The target was a nitroreductase/quinone reductase family protein from Miltoncostaea. Its site combined the N-terminal segment, helices, strands and loops, mixing aromatic and aliphatic side chains with charged ones.

Target sequence: MGMDFTGWNRAVIEEFRANGGHVEEFATRPLVILHSVGAKSGKERLNPLMHLKEDGAIVVFASRAGEDAHPDWYYNVKANPEVEVELGDRTVRGRAEEVTGDERDRIWEEMKTKYPQFAEYEAATSRVIPVVRIHLQG

The binder was a nanobody, numbered sequentially along its chain, with this starting sequence: QVQLQESGGGLVQPGGSLRLSCAASGSTDTGLIRGWYRQAPGKQRELVAAISYSGLTEYADSVKGRFTISRDNAKNTVYLQMNSLKPEDTAVYYCTAADPLIYLQYWGQGTQVTVSS

Structure prediction before any mutation:
Amino acid sequence: MGMDFTGWNRAVIEEFRANGGHVEEFATRPLVILHSVGAKSGKERLNPLMHLKEDGAIVVFASRAGEDAHPDWYYNVKANPEVEVELGDRTVRGRAEEVTGDERDRIWEEMKTKYPQFAEYEAATSRVIPVVRIHLQG
Amino acid sequence: QVQLQESGGGLVQPGGSLRLSCAASGSTDTGLIRGWYRQAPGKQRELVAAISYSGLTEYADSVKGRFTISRDNAKNTVYLQMNSLKPEDTAVYYCTAADPLIYLQYWGQGTQVTVSS
């Protein structure tokens, strides 16, 4: 049983929105906020996420505590790939697509090079972390 | 890598107080959530208290009003002030640090707290 991060997420989102996307504790790991639709509930879900930027897209990574499942947002975007993303200065629509195969592995290696903490995470889990590209429409 | 070192455990009478400390080393990340878990014999490990970098706290219901978590970011150290201790607080207390963005969690080796006459 892990910590309940609900209050933490809310505080991070509030700071993100108040400061144009800047969150002091993550200055070296800039965030986006993913808006997805809950696969069972149909309700909006908000997740602050690390990301990689691409031309016209961002890439996010489905890490999660424990070995038994991927994070809820991953399943939400698989069920409903039409999402919104807060970039700090604006909110844009996007379409999520899971990246697989050699392309997934290349991006994962890039992520680990830029953020070595992901290499520590990978070493601590047997789960292969999904990589999701969000094609931005704005 | 993050290494965590607990201190301050021991034997205390019911109604007494202890202050646990947890120093972290090896971390350059500022966004770790710090906390304490405990495990009594024959029971599952349970959250006691957690504190974010910005000072947002959470407590288990069983310790609210009696325990206070705090952090000194300059010393990279977290404290658990435990007041009004009861025999059911007897456990090994583990400090933890969690990276909430990638869900990487680090654990200390634990310190024994025993509340007994």
């Amino acid at each position: 049983m892990g910590m309940d991060f609900t209050g933490w997420n809310r505080a991070v989102i509030e700071e993100f929105r108040a400061n144009g996307g800047h969150v002091e504790e993550f200055a070296t790991r800039p965030l986006v906020i993913l808006h997805s639709v809950g696969a069972k509930s149909g309700k909006e879900r908000l997740n602050p996420l690390m990301h990689l930027k691409e031309d016209g897209a961002i890439v996010v990574f489905a890490s999660r505590a424990g070995e038994d499942a991927h994070p809820d947002w991953y399943y939400n975007v698989k069920a409903n790939p039409e999402v919104e993303v807060e970039l700090g200065d604006r909110t844009v629509r996007g379409r999520a697509e899971e990246v697989t195969g050699d392309e997934r592995d290349r991006i994962w290696e890039e992520m680990k090079t830029k953020y070595p903490q992901f290499a520590e995470y990978e070493a601590a889990t047997s789960r292969v972390i999904p990589v999701v590209r969000i094609h931005l429409q704005g | 890598q993050v290494q965590l070192q607990e201190s301050g455990g021991g034997l205390v009478q019911p109604g007494g107080s202890l202050r646990l400390s947890c120093a972290a080393s090896g971390s350059t990340d500022t966004g770790l959530i710090r906390g304490w878990y405990r495990q009594a014999p024959g029971k599952q490990r349970e959250l006691v208290a957690a504190i974010s970098y910005s000072g947002l706290t959470e407590y288990a219901d069983s310790v609210k009003g009696r325990f206070t978590i705090s952090r000194d970011n300059a010393k990279n150290t977290v404290y658990l002030q435990m007041n009004s201790l009861k025999p059911e607080d007897t456990a090994v207390y583990y400090c933890t640090a969690a990276d909430p963005l990638i869900y990487l969690q680090y654990w200390g080796q634990g310190t024994q707290v025993t509340v007994s006459s």

All structures and binding effects were model predictions, and experiments might show otherwise. Each mutant was compared with its parent, the best design up to that point.

The first mutant changed G to I at position 31, in CDR1, and predicted binding fell sharply. The glycine had grazed target E25 and F26, whereas isoleucine found no steady contact, and binder T30 lost its hydrogen bond to the target E25 backbone. The loop may have needed glycine's small size or flexibility, and the parent was kept.

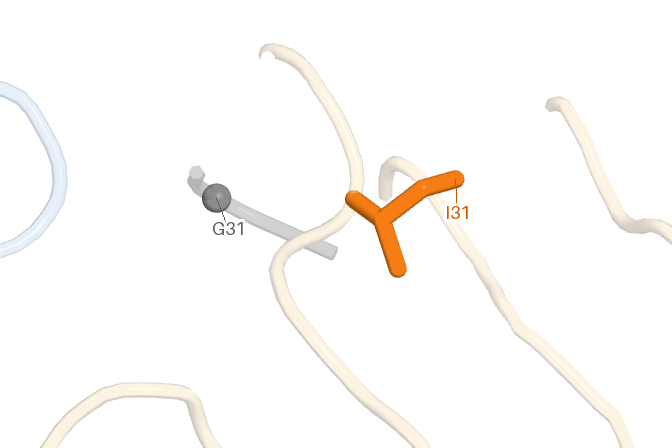
G to I at position 31, with the old binder laid onto the new pose, the old side chain gray, the new one orange and no target residue (blue in close-ups) near enough to draw. Each close-up shows one of several predicted models, with close polar atoms joined by dashes; the description keeps to bonds found in a majority of the models.

Carrying D to R at position 29, L to E at 101 and Y to W at 103, the modelled complex appeared far less stable than the parent, which stayed. No reliable pose emerged. In CDR3, L101 had nestled among target W8, F26, L31 and M50, where a charge would probably be costly, although the three effects could not be separated.

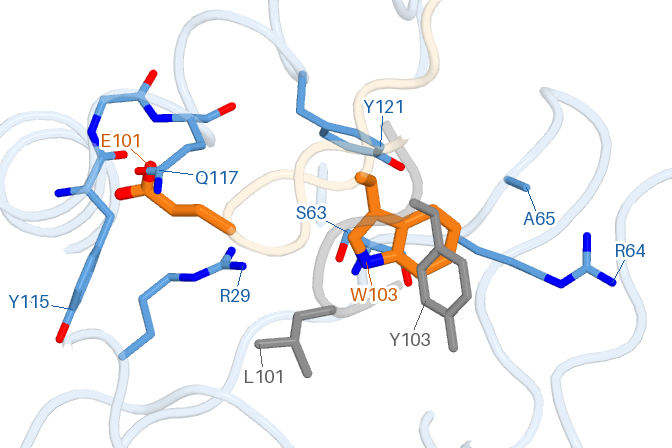
Y to W at 103 and L to E at 101, laid onto the parent's pose near target R29, S63, R64 and A65.

Relative to the parent, T to I at position 30, Y to W at 53 and E to K at 58 were predicted to disfavor complex formation and were dropped. In CDR2, W53 kept tyrosine's contact with target E25 and added W8, A11 and V12. However, I30 traded a hydrogen bond for packing at target E25, K58 only brushed target D4, and binder Q1 lost its hydrogen bond to target E120. Broader packing in one place did not ensure an overall gain.

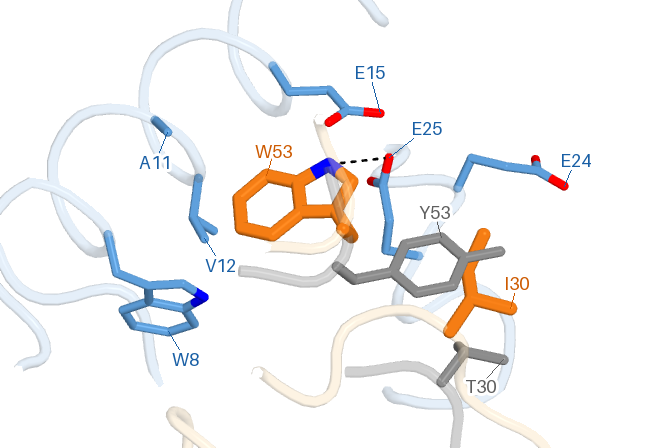
Y to W at 53 and T to I at 30, with target W8, A11, V12 and E25.

With T to I at position 30, P to Q at 100 and Y to G at 103, predicted binding went up, and this mutant became the parent. I30 rested against target E25, while Q100 kept proline's contact with target W8 but not F5. G103 gave up tyrosine's packing along target S63 to A65, yet neighboring I102 gained a backbone hydrogen bond to target S63 and contact with M50. Removing the ring may have let CDR3 settle closer, though no substitution was tested alone.

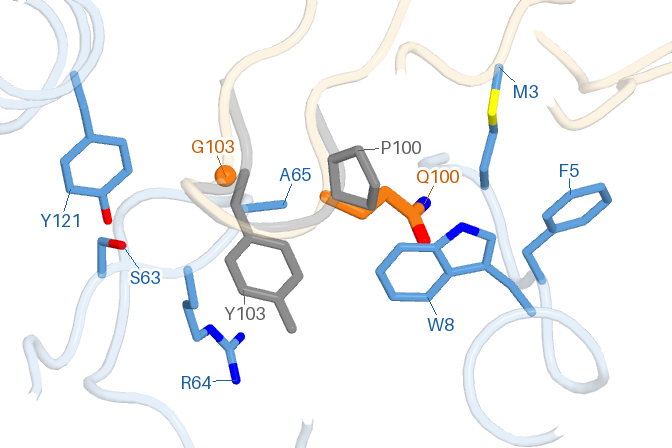
Y to G at 103 and P to Q at 100, with target F5, W8, S63, R64 and A65.

Carrying G to W at position 35, T to Q at 96 and L to E at 101, the modelled complex appeared far less stable, so the parent remained. The pose was uncertain. Binder G35 and T96 had lain beside target M3, and L101 in the hydrophobic patch, so crowding and a buried charge were both plausible causes.

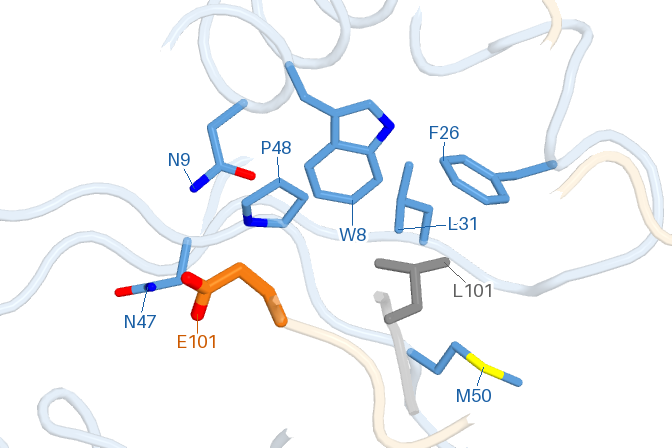
L to E at 101, laid onto the parent's pose among target W8, F26, L31 and M50.

Relative to the parent, T to V at position 28 and E to K at 58 were predicted to favor complex formation, and both were carried forward. Position 28 made no steady contact before or after. Position 58 moved its packing from target F5 to W8, and binder A50 also shifted onto that tryptophan. Lysine might have suited an aromatic ring near the acidic target D4, but it had also appeared in a losing combination, so credit was uncertain.

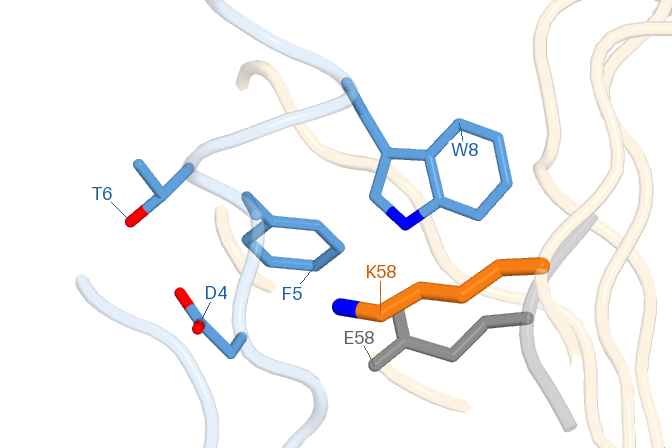
E to K at 58, with target D4, F5 and W8.

With Y to W at position 53 alone, predicted binding stayed about level, and the parent was kept. Tryptophan still lay against target E25 but lost tyrosine's packing and hydrogen bond with E24, suggesting that these were dispensable or compensated.

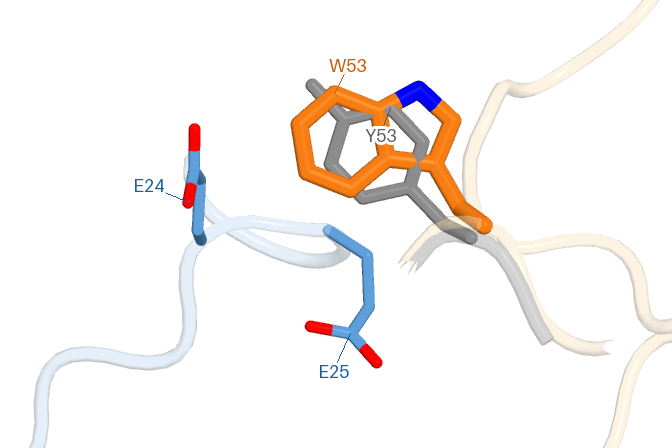
Y to W at 53, with target E24 and E25.

Carrying G to P at position 31 and Y to W at 53, the modelled complex appeared less stable, and both were discarded. Proline pressed on target E25 and F26, but binder D29 lost its salt bridge to target R29, and binder I30 left target E25. Since W53 alone had been neutral, proline was the likelier cause, perhaps by constraining CDR1.

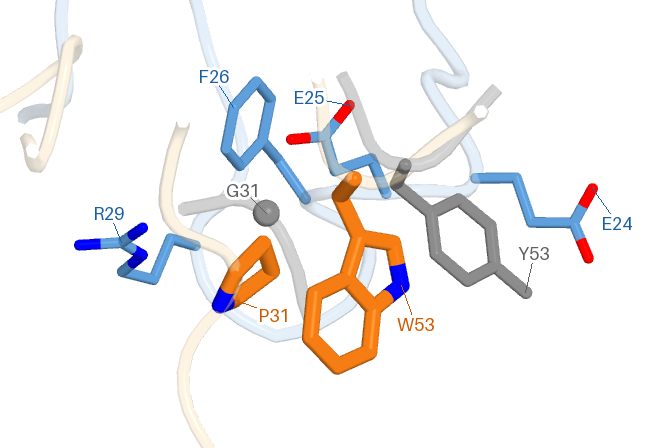
G to P at 31 and Y to W at 53, with target E24, E25, F26 and R29.

Relative to the parent, S to T at position 52 was predicted to disfavor complex formation, so serine stayed. This CDR2 residue had touched target W8, and threonine reached F5 as well. The contacts did not explain the loss.

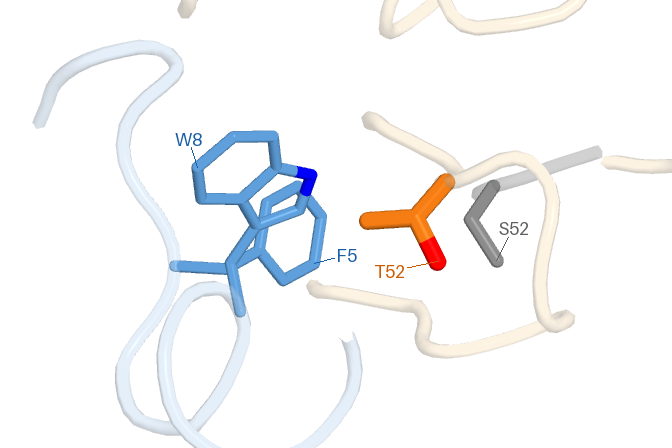
S to T at 52, with target F5 and W8.

With S to R at position 52 and L to R at 104, predicted binding went down, and the parent stood. R52 added a salt bridge to target E25. R104 replaced leucine's packing on target E120 with another, while still touching Y121. The new ion pairs may not have repaid the cost of desolvating and ordering two long side chains.

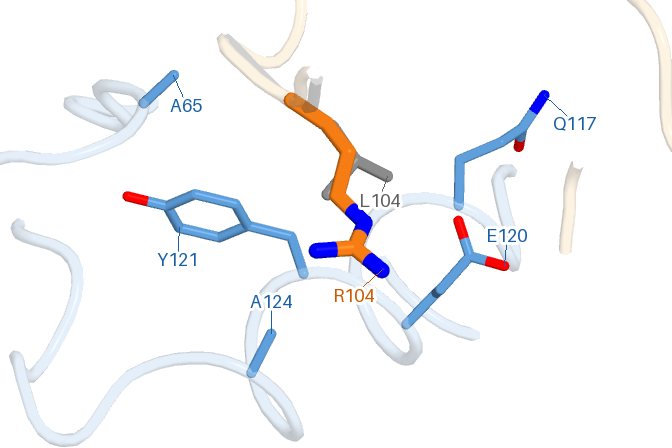
L to R at 104, with target Q117, E120 and Y121.

Carrying D to N at position 99, the modelled complex appeared far less stable than the parent, which was retained. This CDR3 aspartate had formed a salt bridge with target R29, and asparagine gave no dependable pose. Because the two side chains are similar in shape, the charge was probably what mattered.

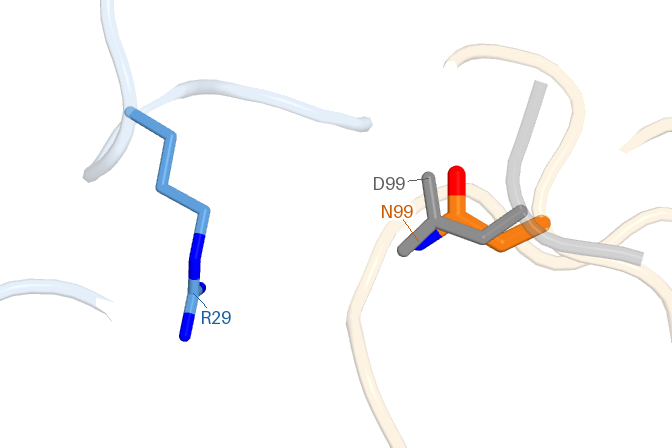
D to N at 99, with target R29.

Relative to the parent, I to F at position 102 was predicted to disfavor complex formation and was not kept. Phenylalanine retained target M50, F118 and Y121, lost Q117, and made its backbone hydrogen bond with A65 instead of S63. Binder L101 meanwhile lost target R29 and L31, suggesting that the ring displaced its neighbor.

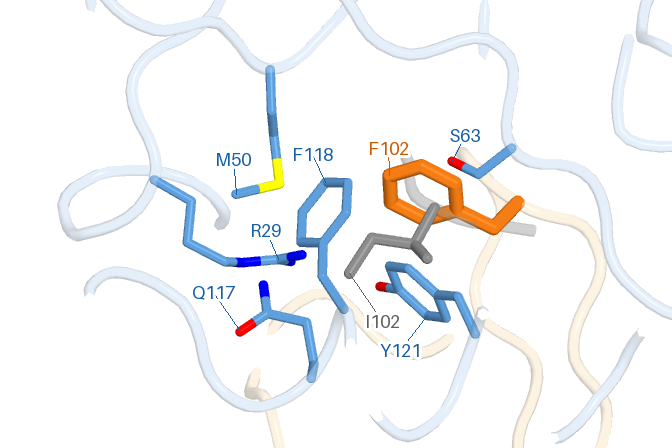
I to F at 102, with target M50, S63, Q117, F118 and Y121.

With R to M at position 34, predicted binding went up, giving a new parent. Neither side chain at this CDR1 position steadily touched the target. However, binder L56 gained a backbone hydrogen bond to target W8, and binder K58 a salt bridge to target D4. The benefit was presumably indirect, through the seating of CDR2.

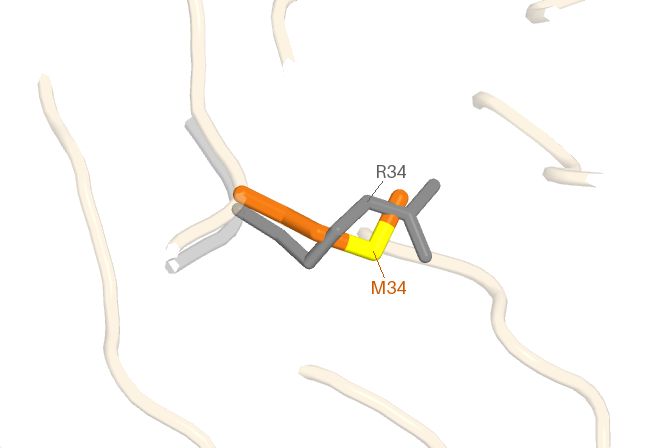
R to M at 34, with no target residue near enough to draw.

Carrying L to W at position 56, the modelled complex appeared less stable, so leucine stayed. Tryptophan added contact with target G7 but lost the backbone hydrogen bond to W8. Binder A50 and K58 also left target W8, and the salt bridge to target D4 broke. The bulkier ring apparently unsettled the residues around it.

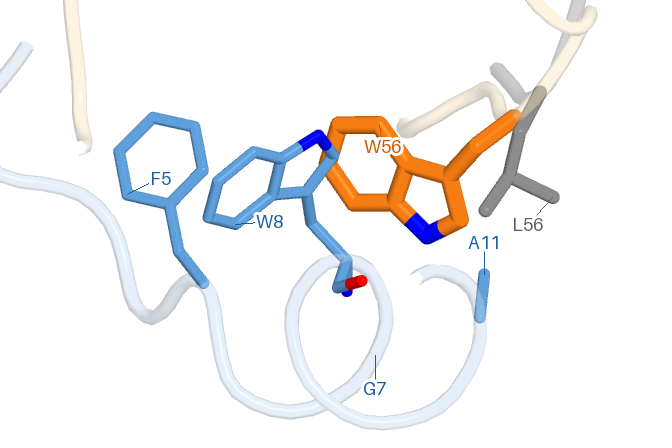
L to W at 56, with target F5, G7, W8 and A11.

Relative to the parent, G to Q at position 31 and G to S at 103 were predicted to strongly disfavor complex formation and were dropped. S103 preserved glycine's backbone hydrogen bond with target A65. Q31 leaned on target E25, while binder I30 lost that contact and binder D29 lost its salt bridge. This echo of the proline mutant pointed toward position 31, without clearing the serine.

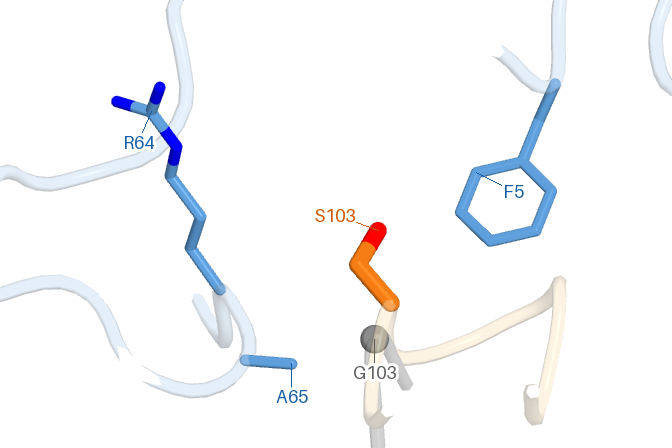
G to S at 103, with target F5, R64 and A65.

With S to I at position 52, L to M at 101 and I to V at 102, predicted binding fell steeply, and the parent was kept. M101 added target W8 and L49 to leucine's contacts, but the shorter V102 lost target M50. Where serine had only skimmed target W8, I52 lay against it and F5, and binder A50 and L56 lost their hold on W8. Crowding around that tryptophan was one possible cause.

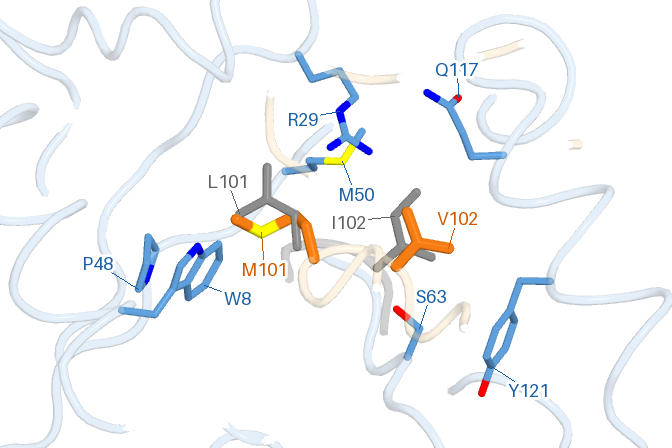
L to M at 101 and I to V at 102, with target W8, P48, M50, S63 and Y121.

The best design overall combined T to V at position 28, T to I at 30, R to M at 34, E to K at 58, P to Q at 100 and Y to G at 103. It was predicted to bind far better than the start, with a confidently modelled interface.

Final sequence: QVQLQESGGGLVQPGGSLRLSCAASGSVDIGLIMGWYRQAPGKQRELVAAISYSGLTKYADSVKGRFTISRDNAKNTVYLQMNSLKPEDTAVYYCTAADQLIGLQYWGQGTQVTVSS

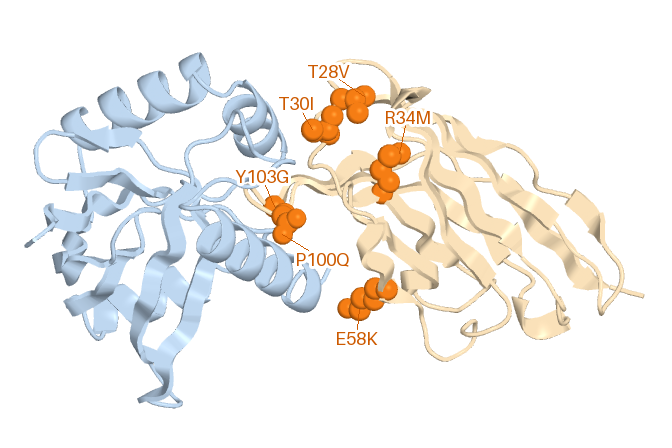
The final complex, with the target pale blue, the binder pale orange and side chains that differ from the start as orange spheres.

The predictions favored an interface built around CDR3. It needed a negative charge at binder position 99 facing target R29, leucine at 101 against target F26, L31, P48 and M50, and isoleucine at 102 against target M50, Q117, F118 and Y121. Beside these, binder G103 bonded to the target A65 backbone, and binder L104 lay on target E120 and Y121. In CDR2, the favored arrangement set A50, L56 and K58 around target W8, with the lysine also pairing with target D4, while position 53 accepted tyrosine or tryptophan. In CDR1, the predictions preferred glycine at 31 and methionine over arginine at 34.

They argued against neutralizing position 99, enlarging 31 or 52, and placing large rings at 56 or 102. Glutamate at 101 and arginine at 104 also looked unfavorable, though both were seen only in combinations. Added contacts often failed to improve predicted binding when neighboring residues lost theirs.